Client: The target is an MPN domain-containing protein from Agaricomycetes: MASYTVSHQAYLKVILHSTKYPHKAVNGVLLGSLSGSRHVEIKDAVPLLHHWTSLSPMMEIGFDLARSYAQSQGLQVVGYYQACERLDDTALAPVGETLAGKIKEHFQDAVAFVVDGEVMKAGAPALVPFLPSSSSSWRPVSVSPAPFTEGSSFVLESSGTPARALYVVQRWQMHHKFGDFDDHLEDVTIDWLRNPDCHDEIP

The starting design is a 76-residue minibinder: GEIEVRLKVLVRIIKNGEVKEYKEEIKVILKVLIKLKSKMNKEDKKVFKELRKLYLENKEVFKKYGSGELYEELFS

The predicted pose of the binder on its target:
Amino acid sequence: MASYTVSHQAYLKVILHSTKYPHKAVNGVLLGSLSGSRHVEIKDAVPLLHHWTSLSPMMEIGFDLARSYAQSQGLQVVGYYQACERLDDTALAPVGETLAGKIKEHFQDAVAFVVDGEVMKAGAPALVPFLPSSSSSWRPVSVSPAPFTEGSSFVLESSGTPARALYVVQRWQMHHKFGDFDDHLEDVTIDWLRNPDCHDEIP
Amino acid sequence: GEIEVRLKVLVRIIKNGEVKEYKEEIKVILKVLIKLKSKMNKEDKKVFKELRKLYLENKEVFKKYGSGELYEELFS
């Protein structure tokens, strides 16, 4: 099984996306690279939509643009993320399985994450990883040790990131500045690829 | 850039037969395109002509879902 490290910035962007639209489903892609034979470094996230029902033209075009952006940064699209409409819902949507499958066609160790909204609000590692169990099926990782715990194949670059992400949302309302591809379609001035107003460094 | 991206989204929605499903998104995109209309480059104009052709071939669908006036303004 491959191993995965999630950067501070990638985790932060996923949380900002979820918290900006707390009663809507959101999704996006993860950018990163291989470090060695099967270690995936997830370095950034690119937010796509805050509403969807199928693999829409907006999702397809947003994905293609995110992939071009990744290449310009020396990265690849390595995964998919979503947050569900309900905080207690951690199911990977059918459209999410489809997009994750498309990512896997170009990156063998592709991963999908679903945000656990209750864990996110507790300031703990809130990403629920899904990996393919067959060519078209994605299942939550059920191996021991549990994801984002000591010895796991899923690691945060910094253990302080989940608490810090919650802090910047609560203290600075940084999520209000965050924009996705949906927002960009309405307002050309929104830099949804970079989100430069949503930078944060762990002190 | 921004004009071509928006034109391509509209063309794909129409070709997929999804005008009803994305009627509100279409209106948003058309309003932005109308504001940017004078700034189209050569590549934008190629996609623009394709969009106009699709619109003219399907006018009744666009009238039904409430965006006909925006298309007429865009193509005027």

Where do they meet?

Consultant: On a largely helical site. The binder's first helix lies against the target's Pro57, Met58, Ile61, Leu65, Phe181, Leu185 and Val188. Its second reaches target residues including His51, Ser54 and Glu186. All structures and binding effects here come from prediction rather than laboratory testing. Each variant is compared with the template, the best design so far.

Client: Which way does R6E+F48L shift affinity?

Consultant: Sharply downward, by prediction, with no reliable pose. Binder Arg6 hydrogen-bonds to the backbone of target His184 and Leu185, which glutamate's side chain cannot do as a donor. Binder Phe48 has no steady contact, though its swap may contribute.

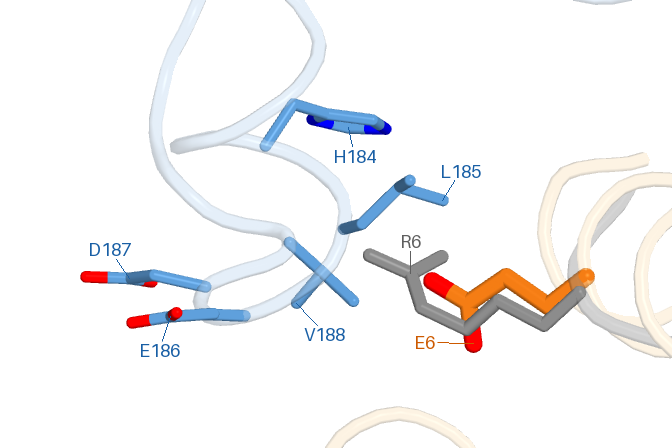
R6E laid onto the earlier pose near target His184 to Val188, with the old side chain gray, the new orange and the target blue. These views use one predicted model apiece and draw its polar contacts as dashes; a bond that most other predictions lack is treated as absent in the text.

Client: Would V32F be a step backward?

Consultant: Yes, a large predicted one. Binder Val32 rests against target Glu186, and with phenylalanine no convincing complex emerges. The ring may be too bulky.

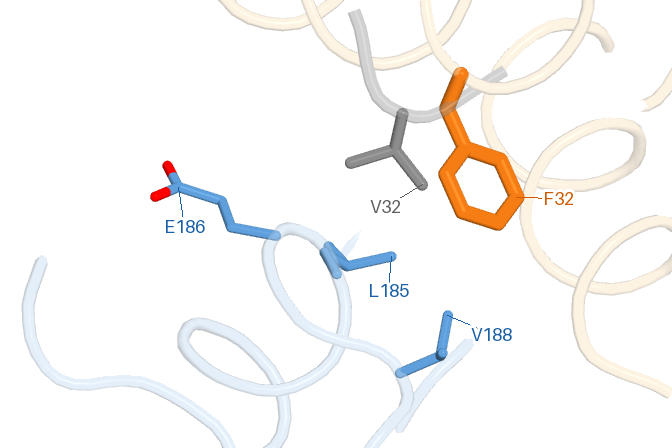
V32F beside target Leu185, Glu186 and Val188.

Client: Suppose we swap in K31R+S67T. An upgrade?

Consultant: Yes, a big predicted upgrade, and the new template. Neither binder position holds a steady contact before or after, so contacts don't explain it.

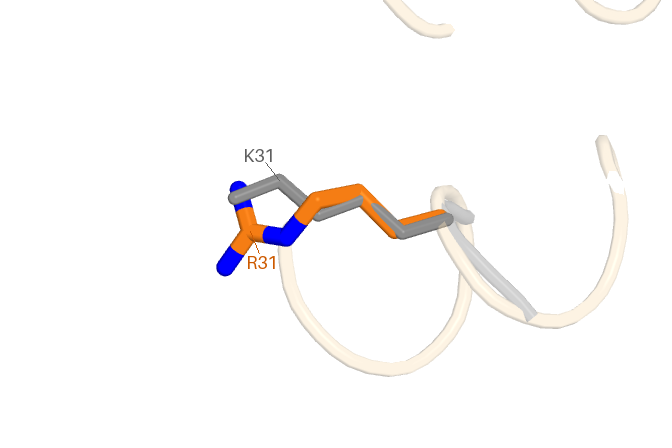
K31R, with no target residue close enough to draw.

Client: Which way does E2A+F62N move affinity?

Consultant: Upward, as modelled, so both swaps join the template. Binder Ala2 touches target Val188 as glutamate did, without bringing a charge to that nonpolar side chain. Binder position 62 stays off the interface, and neither swap can be credited alone.

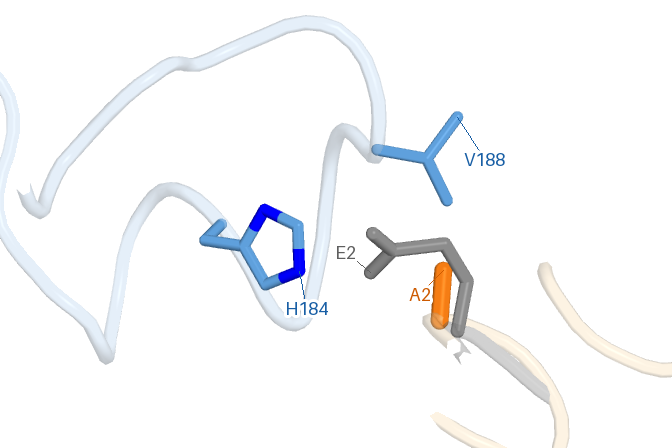
E2A near target His184 and Val188.

Client: Is R6M+L70D a step backward?

Consultant: Yes, predicted binding worsens. Binder Met6 lacks arginine's backbone hydrogen bonds and settles against target Ile61 and Phe181. The pose shifts, taking binder Val5 off Phe181 and Val9 off target Met58. Binder position 70 makes no lasting contact either way.

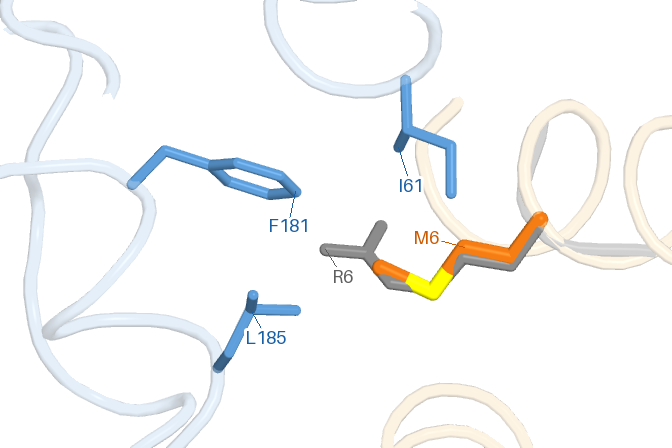
R6M near target Ile61, Phe181 and Leu185, with the old binder laid onto the new pose.

Client: Would R6M+R12H be an upgrade?

Consultant: No, a steep predicted downgrade, without a dependable pose. Besides losing Arg6, the binder gives up Arg12, which lies on target Pro57 and Ile61 and forms a salt bridge with Glu60. Shorter, mostly neutral histidine is unlikely to replace that bridge.

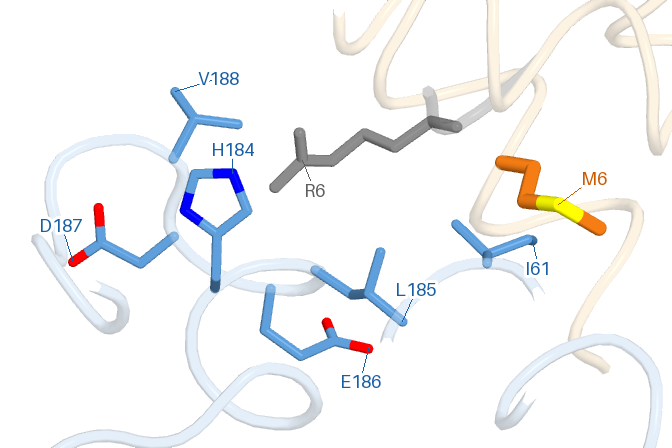
R6M near target Ile61 and His184 to Val188.

Client: Where does R6F+V32I send affinity?

Consultant: Far down, in the prediction. Binder Phe6 trades the backbone hydrogen bonds for packing on target Ile61, Phe181 and Leu185. The pose shifts, and binder Ile32 meets Leu185 where valine met Glu186.

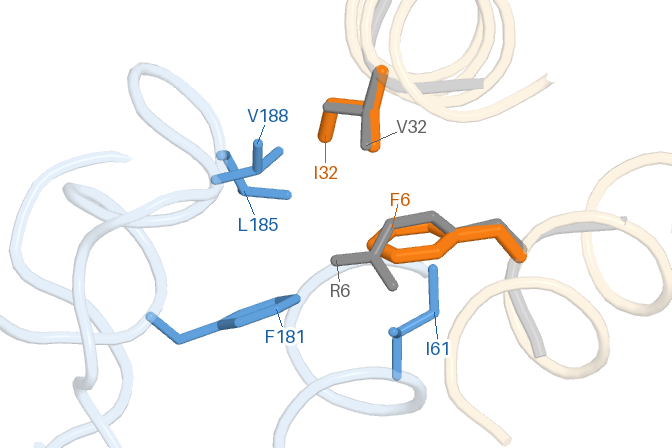
R6F+V32I near target Ile61, Phe181, Leu185 and Val188, with the old binder laid onto the new pose.

Client: Does R6A+E25L set the binder back?

Consultant: Yes, predicted binding falls badly, and the pose is uncertain. The binder loses Arg6's hydrogen bonds and the one from Glu25 to target His51. Neither nonpolar replacement can supply them.

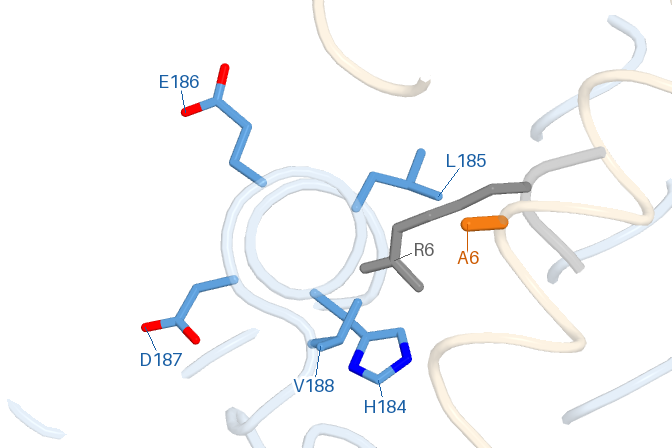
R6A beside target His184 to Val188.

Client: Suppose we use R6K+K8R. Is that an upgrade?

Consultant: No, a large computed downgrade. Binder Lys6 keeps the hydrogen bond to target His184's backbone but loses the one to Leu185. Arginine's broad, forked tip probably spans them better. Binder position 8 only grazes target Ile61 either way, though its effect isn't separated.

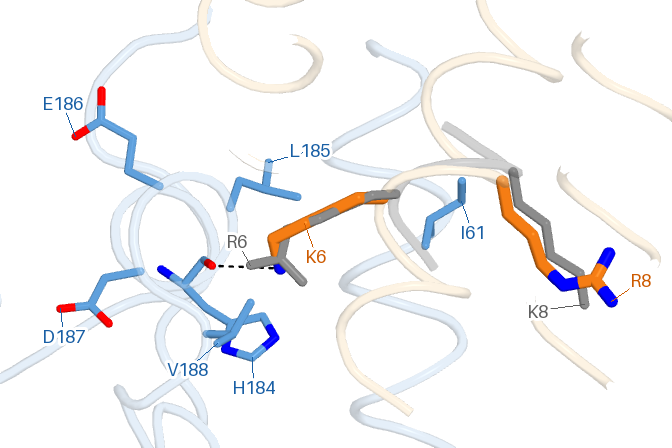
R6K+K8R near target Ile61 and His184 to Val188.

Client: In which direction does E25D push affinity?

Consultant: Upward; affinity likely rises, and this becomes the template. Binder Asp25 keeps glutamate's hydrogen bond to target His51 and its packing on Met58, though it sits near the like-charged Asp182. A shorter side chain may sacrifice less flexibility on binding, but the contacts show no clear cause.

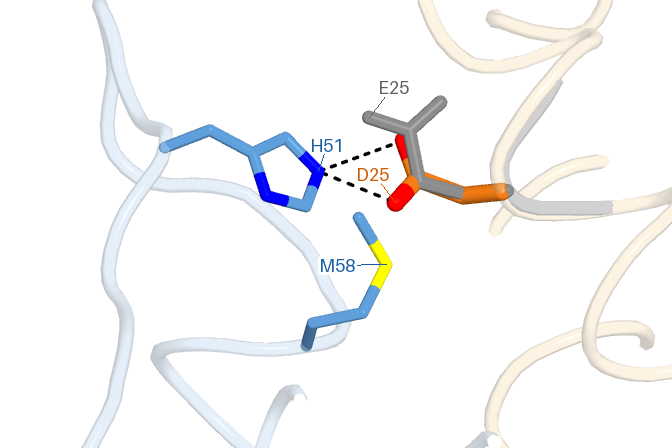
E25D beside target His51 and Met58.

Client: Would V32I alone be a step backward?

Consultant: Yes, a large one by prediction. Binder Ile32 still leans on target Glu186, so the contacts reveal little. Together with the phenylalanine result, it suggests little room beyond valine.

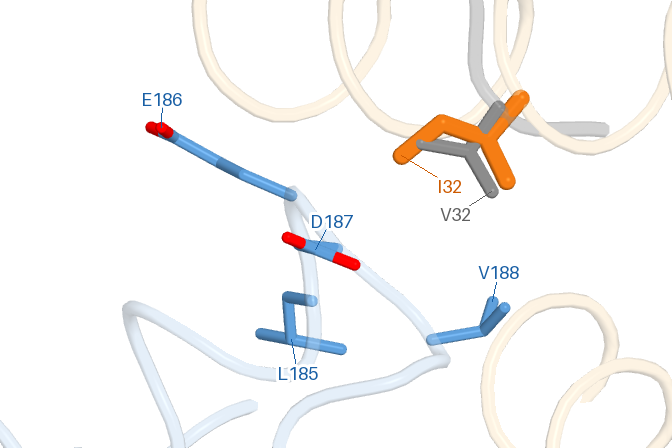
V32I beside target Leu185 to Val188.

Client: Would swapping in R6L upgrade binding?

Consultant: No, it is a severe predicted downgrade, leaving no trustworthy pose. Leucine offers the binder nonpolar surface but no side-chain donor for the backbone of target His184 and Leu185. This swap is enough on its own.

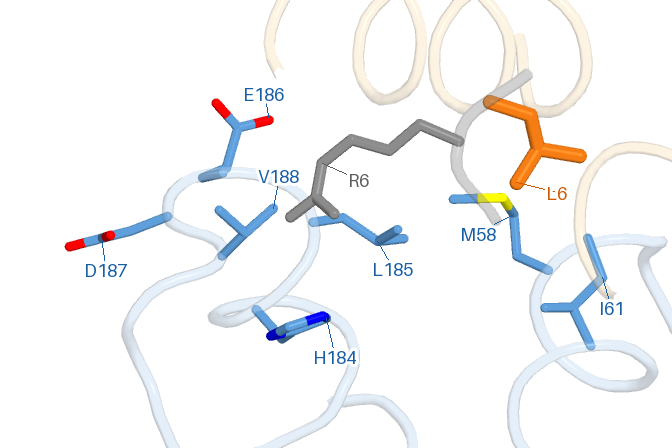
R6L near target Met58, Ile61 and His184 to Val188.

Client: Which way does affinity go with R6F alone?

Consultant: Steeply downward, as computed. The binder's ring again lies on target Ile61, Phe181 and Leu185, and the pose slides, pulling binder Ala2, Val5 and Val9 off their previous partners. New hydrophobic contact apparently cannot repay the lost hydrogen bonds.

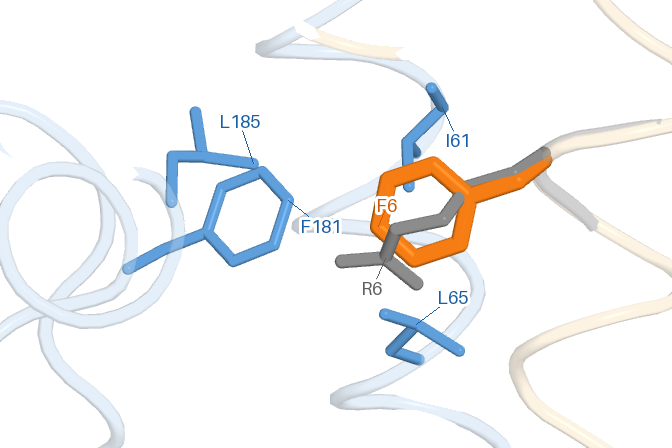
R6F near target Ile61, Leu65, Phe181 and Leu185, with the old binder laid onto the new pose.

Client: Is V32Y a step backward?

Consultant: Yes, predicted binding is much worse. Binder Tyr32 only brushes target Leu185 and Glu186. In the shifted pose, binder Arg6 gains a salt bridge to Glu186 but loses its bond to His184's backbone. Bulk at 32 seems to disturb the first helix's seating too.

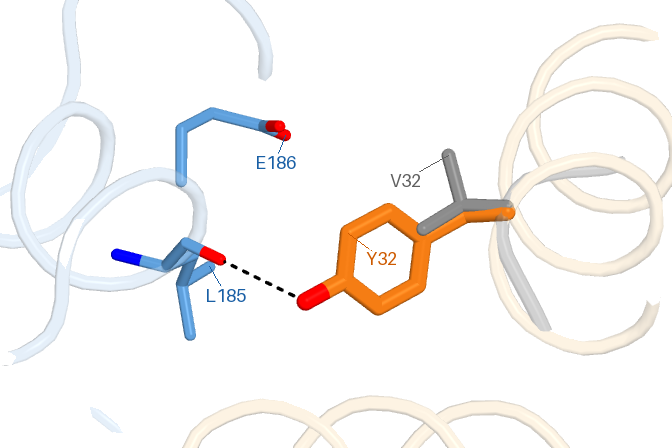
V32Y near target Leu185 and Glu186, with the old binder laid onto the new pose.

Client: Suppose we make N16D+D25N. An upgrade?

Consultant: No, a major predicted downgrade. Binder Asn25 stays on target Met58 and removes the like-charge pairing with Asp182, but loses the His51 hydrogen bond, which may matter more. Binder position 16 just skims target Pro57 before and after, but its new charge could share the blame.

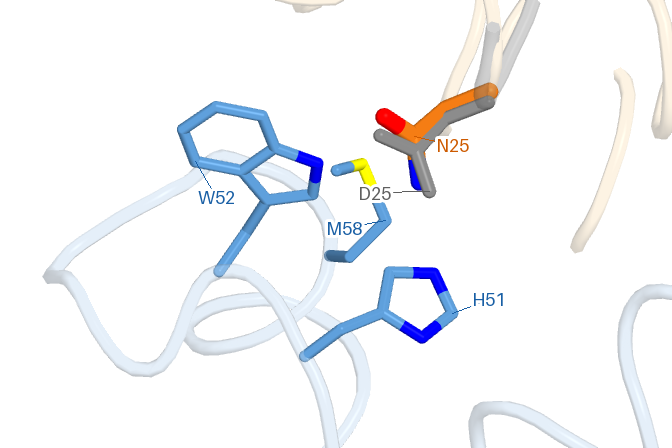
D25N near target His51, Trp52 and Met58.

Client: How does R6L+V28K shift affinity?

Consultant: Strongly downward in the model, with no credible pose. Binder Val28 sits against target Glu186, where lysine might offer a complementary charge. It doesn't rescue R6L, and its own effect remains unknown.

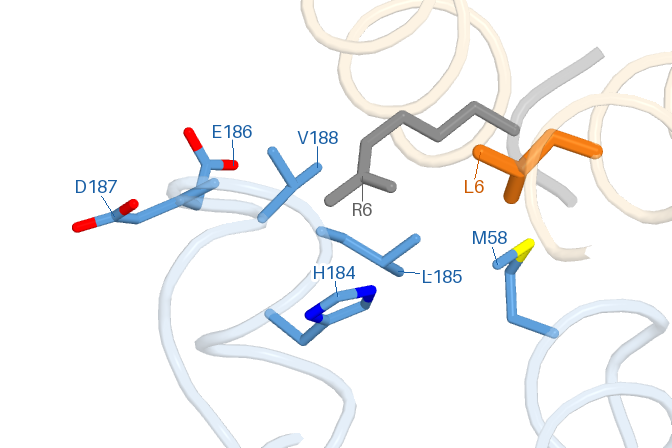
R6L near target Met58 and His184 to Val188.

Client: Would I29L be a step backward?

Consultant: Yes, predicted binding worsens. Binder Leu29 reaches target Leu185, which isoleucine does not steadily touch, and binder Asp25 no longer sits close to target Asp182. Both sound helpful, so the contacts leave the drop unexplained.

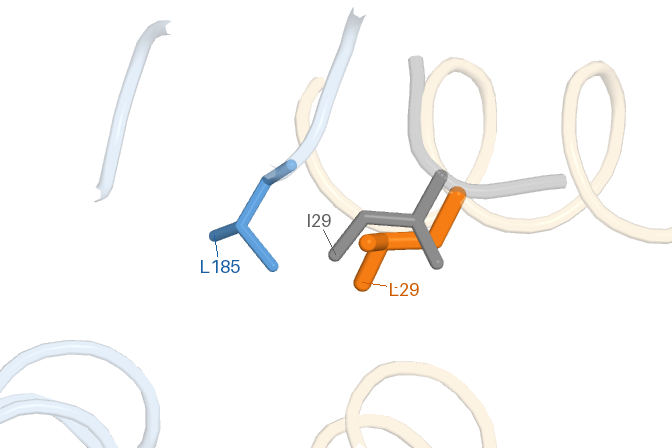
I29L beside target Leu185.

Client: Which design comes out best?

Consultant: The one carrying E2A+K31R+F62N+S67T+E25D, predicted to bind far better than the start, with a confidently modelled interface: GAIEVRLKVLVRIIKNGEVKEYKEDIKVILRVLIKLKSKMNKEDKKVFKELRKLYLENKEVNKKYGTGELYEELFS

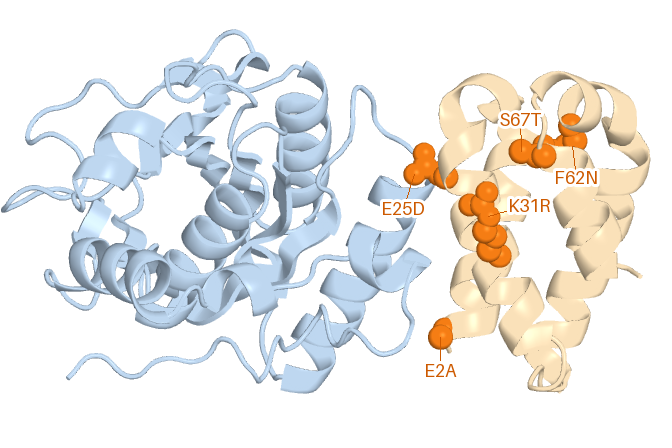
The final complex, with the target pale blue, the binder pale orange and the side chains that differ from the start as orange spheres.

Client: What does this target want from a binder?

Consultant: The predictions favor arginine at binder position 6, hydrogen-bonding to the backbone of target His184 and Leu185. They favor an acid at 25, preferably aspartate, for target His51, and compact valine at 32 against Glu186.

The best design also keeps binder Val5, Val9 and Ile13 on the target's nonpolar patch, Val28 on Glu186, Arg12 paired with Glu60, and Tyr22 bonded to Ser54, although no variant tests these singly. Binder Ala2 and the swaps at 31, 62 and 67 arrive in pairs, so their individual value is unknown.

The predictions argue against replacing the binder's Arg6, enlarging Val32, giving up the bond to target His51, or assuming that an extra hydrophobic contact helps.